# Mutating a minibinder against a molybdopterin synthase subunit

The starting design was a helical, 81-residue minibinder that set its first two helices against the molybdopterin synthase sulfur carrier subunit from Actinomycetes. All structures and binding outcomes here were computed, and none came from an experiment.

Target sequence: MQVHFFAAARSAAGTAQLSVPLAELSSATLGALIEHLGQSLEGTTPSGLTLAQVMEQCSFLVNGARSDAQAPLQDTDRVDVLPPFAGG

Starting design: DASARRLISLATRLFDKNPEGYRRFWAIVDAFEEAQGGEDEEAIADLPEEDKKVARKAAENPDEFERIMEKWLRRALAEEQ

Folding the sequences together gives this model.
């Protein structure tokens, strides 16, 4: 699937997008993708947050629909990683 | 800052009503930030034409960023009503 990162998630991931084959995941679920991304990408935000830490506060879209960790994935899916728009 | 609070409120409402609209909002913000960093037009090129215009306007008028984005969010919310 294609994963797109925005804002702090993009900074922490070190890229705006990347491709993750289902074969690399422990299961074909969004939760497995999130875990894989947090383990495989080692960048940090300017404030020092890892991608795993940033994603704890993120919402996720699978093909444009809000999804949770149990959402099934296919190799053709698009996943968007969307941080909250929050100030202090 | 009242401007930041208004943006937060509007963006939150947009995500509840139209998650794709919220994704578009973030795409514009990211394009604006890249343009501010001296990057070329690559981030802007991936946006729909109307969103490109907004990102360009914000990059040319950075002091007006919050006002420009507030107007965009209000229009996006009105379209979902």
């Amino acid at each position: 699937m294609q994963v797109h990162f925005f804002a702090a998630a993009r900074s922490a991931a070190g890229t705006a997008q990347l491709s993750v084959p289902l074969a690399e995941l422990s299961s074909a679920t969004l939760g497995a993708l999130i875990e894989h991304l947090g383990q495989s990408l080692e960048g940090t935000t300017p404030s020092g947050l890892t991608l795993a830490q940033v994603m704890e506060q993120c919402s996720f879209l699978v093909n444009g629909a809000r999804s949770d960790a149990q959402a099934p994935l296919q190799d053709t899916d698009r996943v968007d990683v969307l941080p909250p728009f929050a100030g202090g | 800052d009242a401007s930041a609070r208004r943006l937060i409120s509007l963006a939150t409402r947009l995500f509840d009503k139209n998650p794709e609209g919220y994704r578009r909002f973030w795409a514009i913000v990211d394009a604006f930030e890249e343009a501010q960093g001296g990057e070329d037009e690559e981030a802007i090129a991936d946006l729909p034409e109307e969103d490109k215009k907004v990102a360009r306007k914000a990059a040319e008028n950075p002091d007006e960023f919050e006002r420009i984005m507030e107007k965009w969010l209000r229009r996006a919310l009105a379209e979902e009503q």

Binder residues L7, I8, A11, Y22, F25 and W26 surrounded F85 in the target's C-terminal tail, with Y22 and W26 also hydrogen bonding to the tail's backbone. Binder F15 lay against target S59 and R66, and binder R23 against target F6, D80 and L82. Salt bridges joined binder D16 to target R66, and binder D30 and E34 to target R10.

Each candidate was made from the parent, the best design at that point. Below, residues belong to the binder unless marked as the target's.

## I8V, A11R, F15N, Y22A

The predicted outcome of I8V/A11R/F15N/Y22A was a loss of binding. Y22 had hydrogen bonded to the backbone of target P83 and F85, whereas alanine only grazed target L82. L7, V8 and F25 also lost hold of target F85. New hydrogen bonds from R11 to target F85 and N15 to target R66 apparently could not compensate.

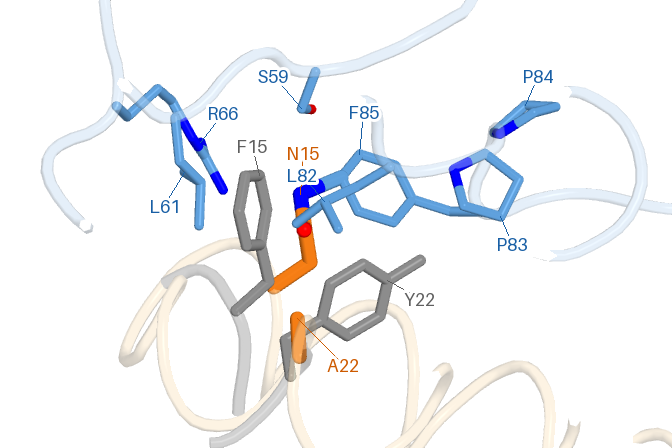
F15N and Y22A, with old side chains in gray and new ones in orange, beside target S59, R66, L82 and F85 in blue. Each close-up shows one of several predicted models, with close polar atoms joined by dashes; only those that persist from model to model count as bonds in the text.

## I8V, E20K, R23A, D30N

The I8V/E20K/R23A/D30N candidate's predicted engagement faded sharply, leaving no reliable pose. Alanine removed the long side chain that had covered target F6, D80 and L82, and asparagine removed a charge paired with target R10. Either could have mattered.

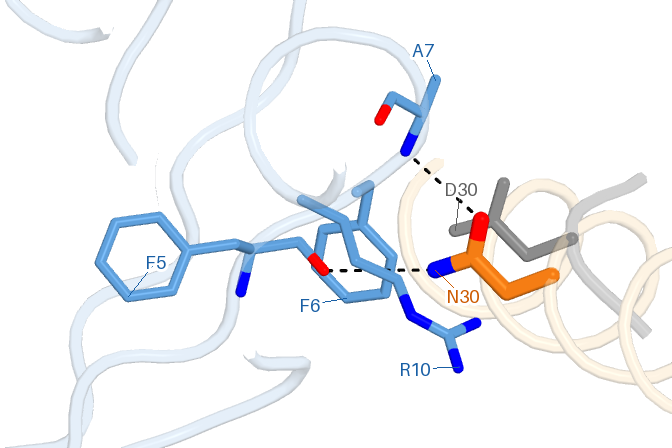
D30N near target F6, A7 and R10.

## A4R, W26E, E34D

Compared with the parent, A4R/W26E/E34D was predicted to reduce affinity greatly. The complex could not be modelled with confidence. W26 had rested on target F6, A7 and F85, a nonpolar patch probably ill suited to a carboxylate.

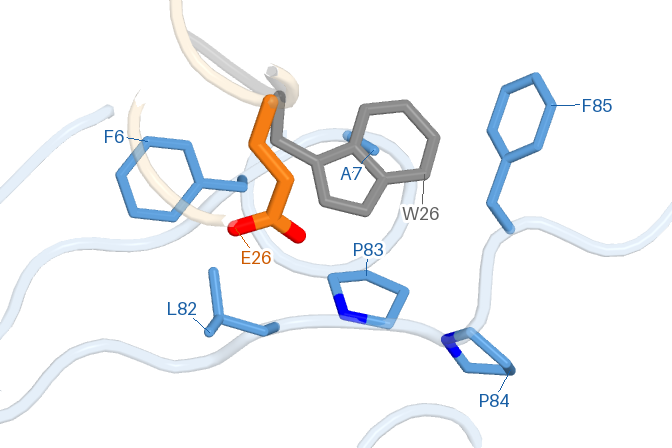
W26E laid onto the parent's pose, with target F6, A7, P83 and F85.

## L7V, F15A, D30N

Candidate L7V/F15A/D30N behaved as a severely compromised binder in the prediction, and its placement was uncertain. Plausible costs were the ring that had leaned on target S59 and R66 and the charge facing target R10.

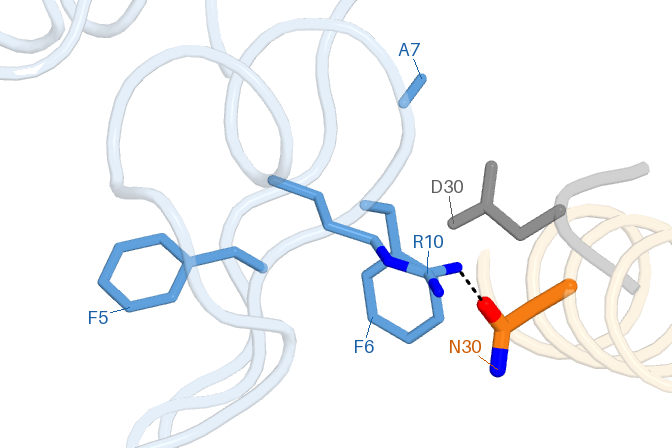
D30N beside target F5, F6, A7 and R10.

## F15Q, E20M, R23F, F25Y

With F15Q/E20M/R23F/F25Y on the binder, computed binding was far down against the parent. No dependable pose emerged. The mutations removed a positive charge beside target D80 and added polar groups at two packing positions, but their effects could not be separated.

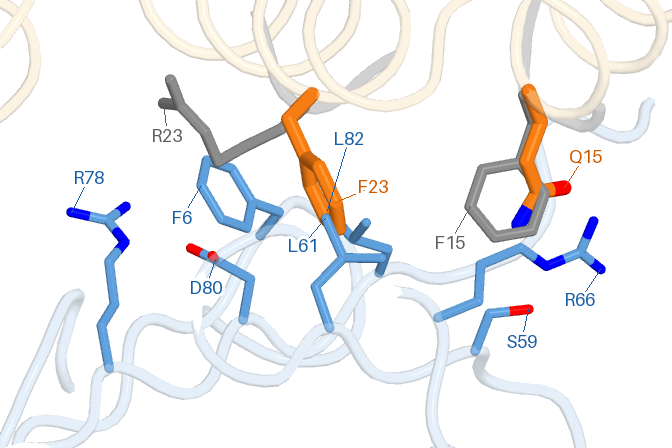
R23F and F15Q overlaid on the parent's pose, with target F6, S59, R66 and D80.

## F15L, E20N, A27E, E34Y

F15L/E20N/A27E/E34Y made predicted binding little different, and the parent stayed. Leucine retained the packing on target S59 and R66, and N20 still met target G64. E27 gained packing on target F6 and a salt bridge to target R78, perhaps offsetting the bridge to target R10 that Y34 could not make.

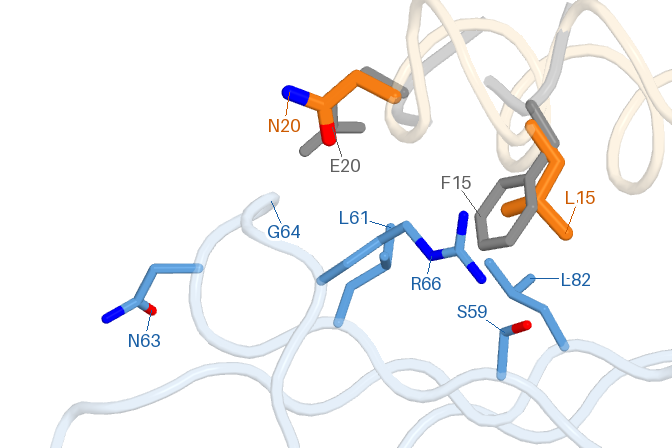
F15L and E20N with target S59, G64 and R66.

## L7F, D16M, E20N, Y22I

The computed outcome of L7F/D16M/E20N/Y22I was a loss of binding. I22 still touched target F85 but lacked the hydroxyl to bond with the tail's backbone, suggesting that hydrophobic contact alone was insufficient there. F7 lost contact with target F85, and M16 traded the salt bridge to target R66 for packing.

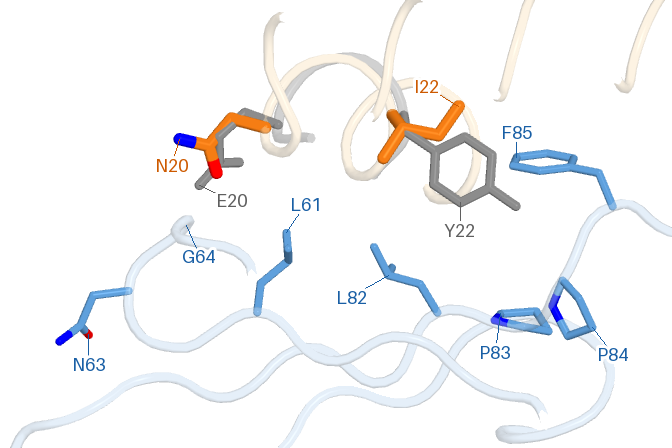
Y22I and E20N with target G64, L82, P83 and F85.

## A27E, E34D

The A27E/E34D candidate's modelled engagement remained about steady, and it was not carried forward. The shorter D34 still paired with target R10. E27 packed against target F6 and R23 gained a salt bridge to target D80, without evident benefit.

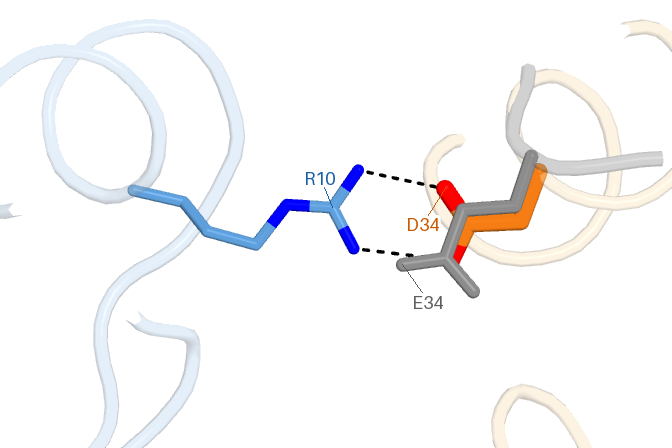
E34D beside target R10.

## L7W, W26M, D30Q, E34Y

Relative to the parent, L7W/W26M/D30Q/E34Y was predicted to cut affinity severely. With no trustworthy pose, only the old contacts offered clues. Methionine could not replace the indole's hydrogen bond to target P83, and both acidic partners of target R10 were gone.

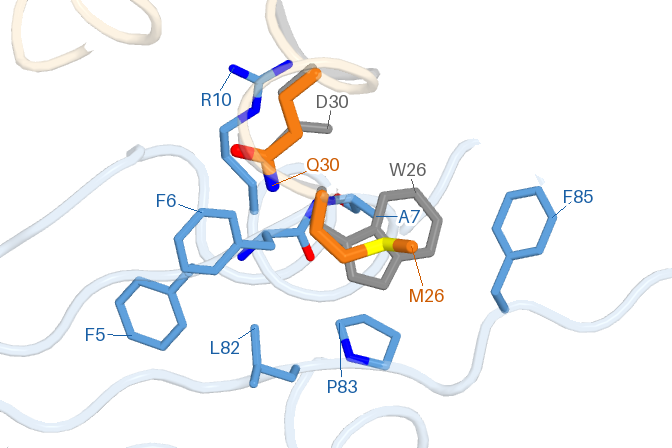
W26M and D30Q placed on the parent's pose, with target F6, R10, P83 and F85.

## I8P, F25T, A27Y

Candidate I8P/F25T/A27Y was modelled as a much poorer binder, with no settled position on the target. Proline may have distorted helix 1 where it met the target's tail, while threonine removed an aromatic neighbor of target F85.

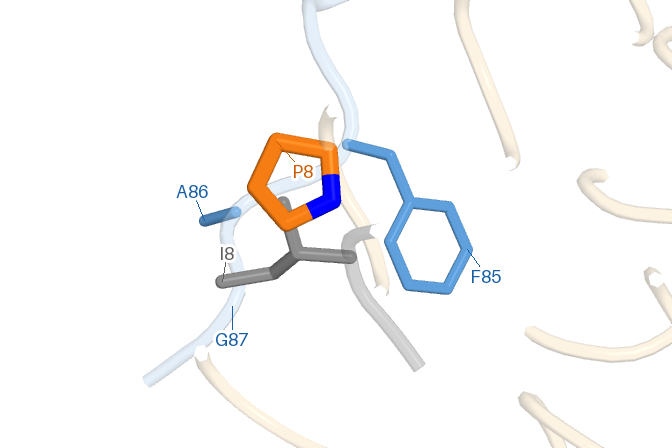
I8P beside target F85, A86 and G87.

## L7P, I8V, R23I, F25L

With L7P/I8V/R23I/F25L, predicted binding fell far below the parent's, and the pose was unresolved. Proline again risked breaking helix 1, the pocket around target F85 was trimmed, and isoleucine offered no charge to target D80.

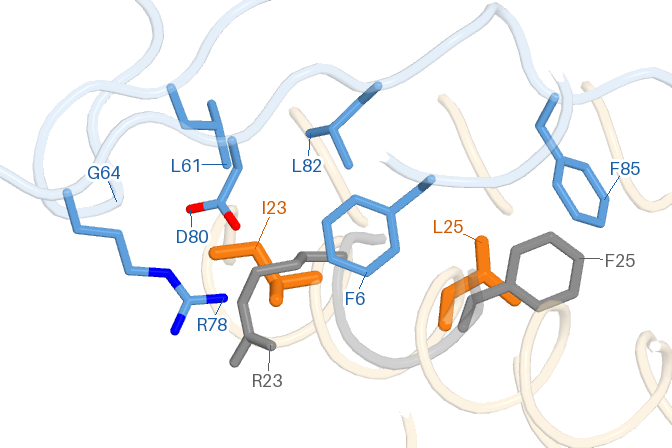
R23I and F25L with target F6, D80, L82 and F85.

## L7V, I8S, F15L, Q36M

L7V/I8S/F15L/Q36M made predicted binding stronger, and this candidate became the parent. S8 exchanged packing along the tail for a hydrogen bond to the backbone of target F85, and W26 gained contact with target L82. V7 and L15 kept their predecessors' contacts, M36 made no steady contact, and D16 lost its bridge to target R66. Smaller side chains may have accommodated the tail better, though no mutation was tested alone.

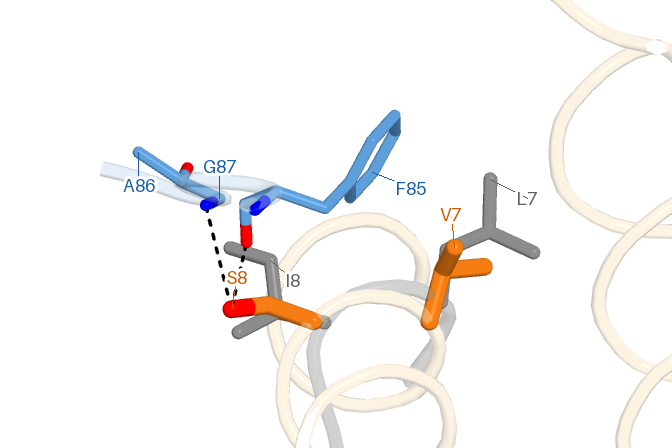
I8S and L7V with target F85, A86 and G87.

## D16L, R23Y

The predicted outcome of D16L/R23Y was a large loss of binding. Position 16 only brushed target R66 before and after. Y23 kept target F6 and D80 but lost target L82, and D30 lost its hydrogen bond to target A7. These changes hinted that arginine fitted better despite the like charge of nearby target R78, although D16L could have contributed.

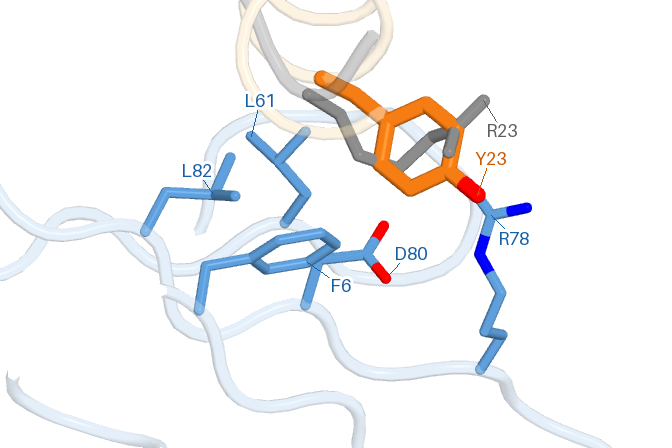
R23Y among target F6, R78, D80 and L82.

## S8A, E20R, E34D

The S8A/E20R/E34D candidate's predicted engagement intensified, making it the new parent. R20 stayed against target G64 and hydrogen bonded to the backbone of target N63, a donor role unavailable to a carboxylate. D34 kept the bridge to target R10, and R23 gained one to target D80. A8 gave up serine's hydrogen bond, which therefore seemed dispensable.

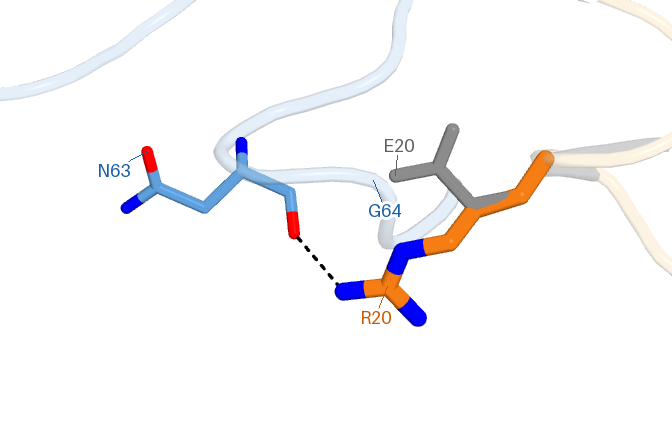
E20R beside target N63 and G64.

## W26N, M36R, A58V

Against the parent, W26N/M36R/A58V was expected to lower affinity greatly, and it yielded no convincing pose. Only W26 among the replaced residues had steadily touched the target, spanning its F6, A7, L82 and F85. Losing that broad ring was the likeliest cause, although the other mutations might have disturbed the fold.

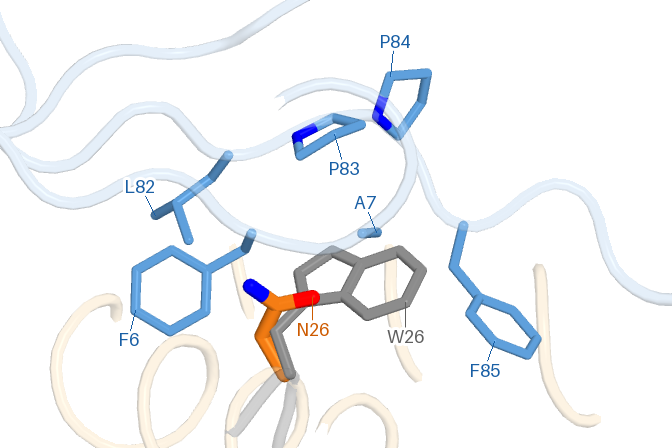
W26N superimposed on the parent's pose, with target F6, A7, L82 and F85.

## L15V, D34S

Candidate L15V/D34S behaved computationally as a compromised binder. The shorter valine scarcely reached target S59 and R66, and neutral serine lost the salt bridge to target R10. Reduced reach, lost charge or both could have explained the decline.

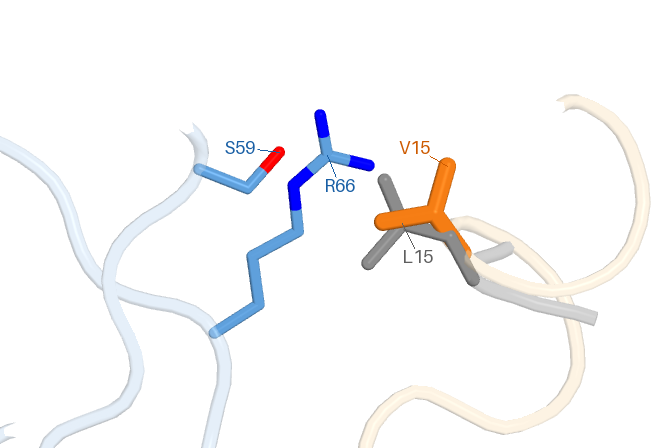
L15V near target S59 and R66.

## D1S, E66L

With D1S/E66L on the binder, predicted binding was up against the parent, and both mutations were kept. Position 1 had no steady target contact before or after, L66 only grazed target F85, and A11 stopped packing on that ring. The contacts did not explain the gain.

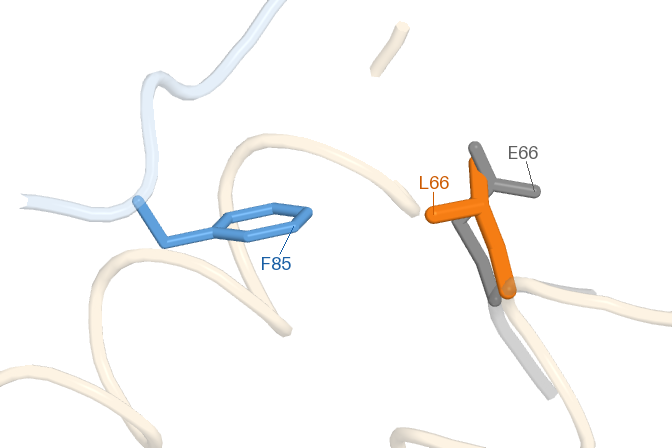
E66L near target F85.

## The final design and what the target favors

The best design carried D1S, L7V, I8A, F15L, E20R, E34D, Q36M and E66L. It was predicted to bind far better than the starting design, with a confidently modelled interface.

Final sequence: SASARRVASLATRLLDKNPRGYRRFWAIVDAFEDAMGGEDEEAIADLPEEDKKVARKAAENPDEFLRIMEKWLRRALAEEQ

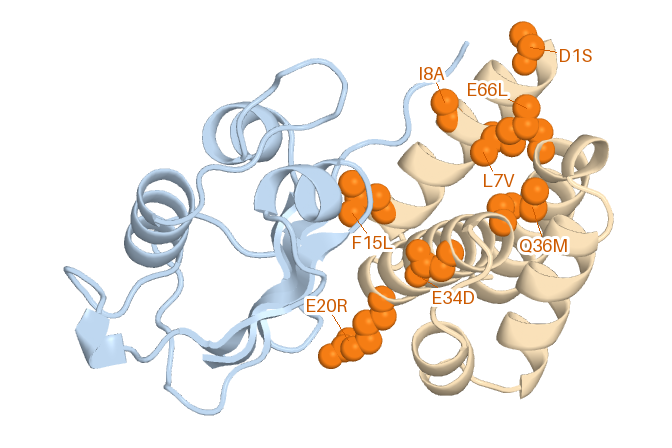
The final complex, with the target in pale blue, the binder in pale orange and side chains that differ from the start as orange spheres.

The predictions favored an aromatic core of Y22, F25 and W26 around the target's tail. Y22 and W26 combined packing with hydrogen bonds to its backbone, while F25 lay against target F85. On helix 1, the compact V7 and A8 suited the same ring, and position 15 did best with a hydrophobic side chain long enough to reach target S59 and R66, such as leucine or phenylalanine.

Around that core, the predictions favored R23 across target F6, D80 and L82, R20 at the backbone of target N63, and acids at positions 30 and 34 facing target R10. The acid at 34 appeared more negotiable, since one candidate lost it with little net change. D16 again paired with target R66 in the final model.

The predictions argued against replacing Y22, R23, F25, W26 or D30, shrinking position 15 to valine or alanine, and putting proline in helix 1. Because every candidate combined mutations, these preferences remained inferences from recurring patterns.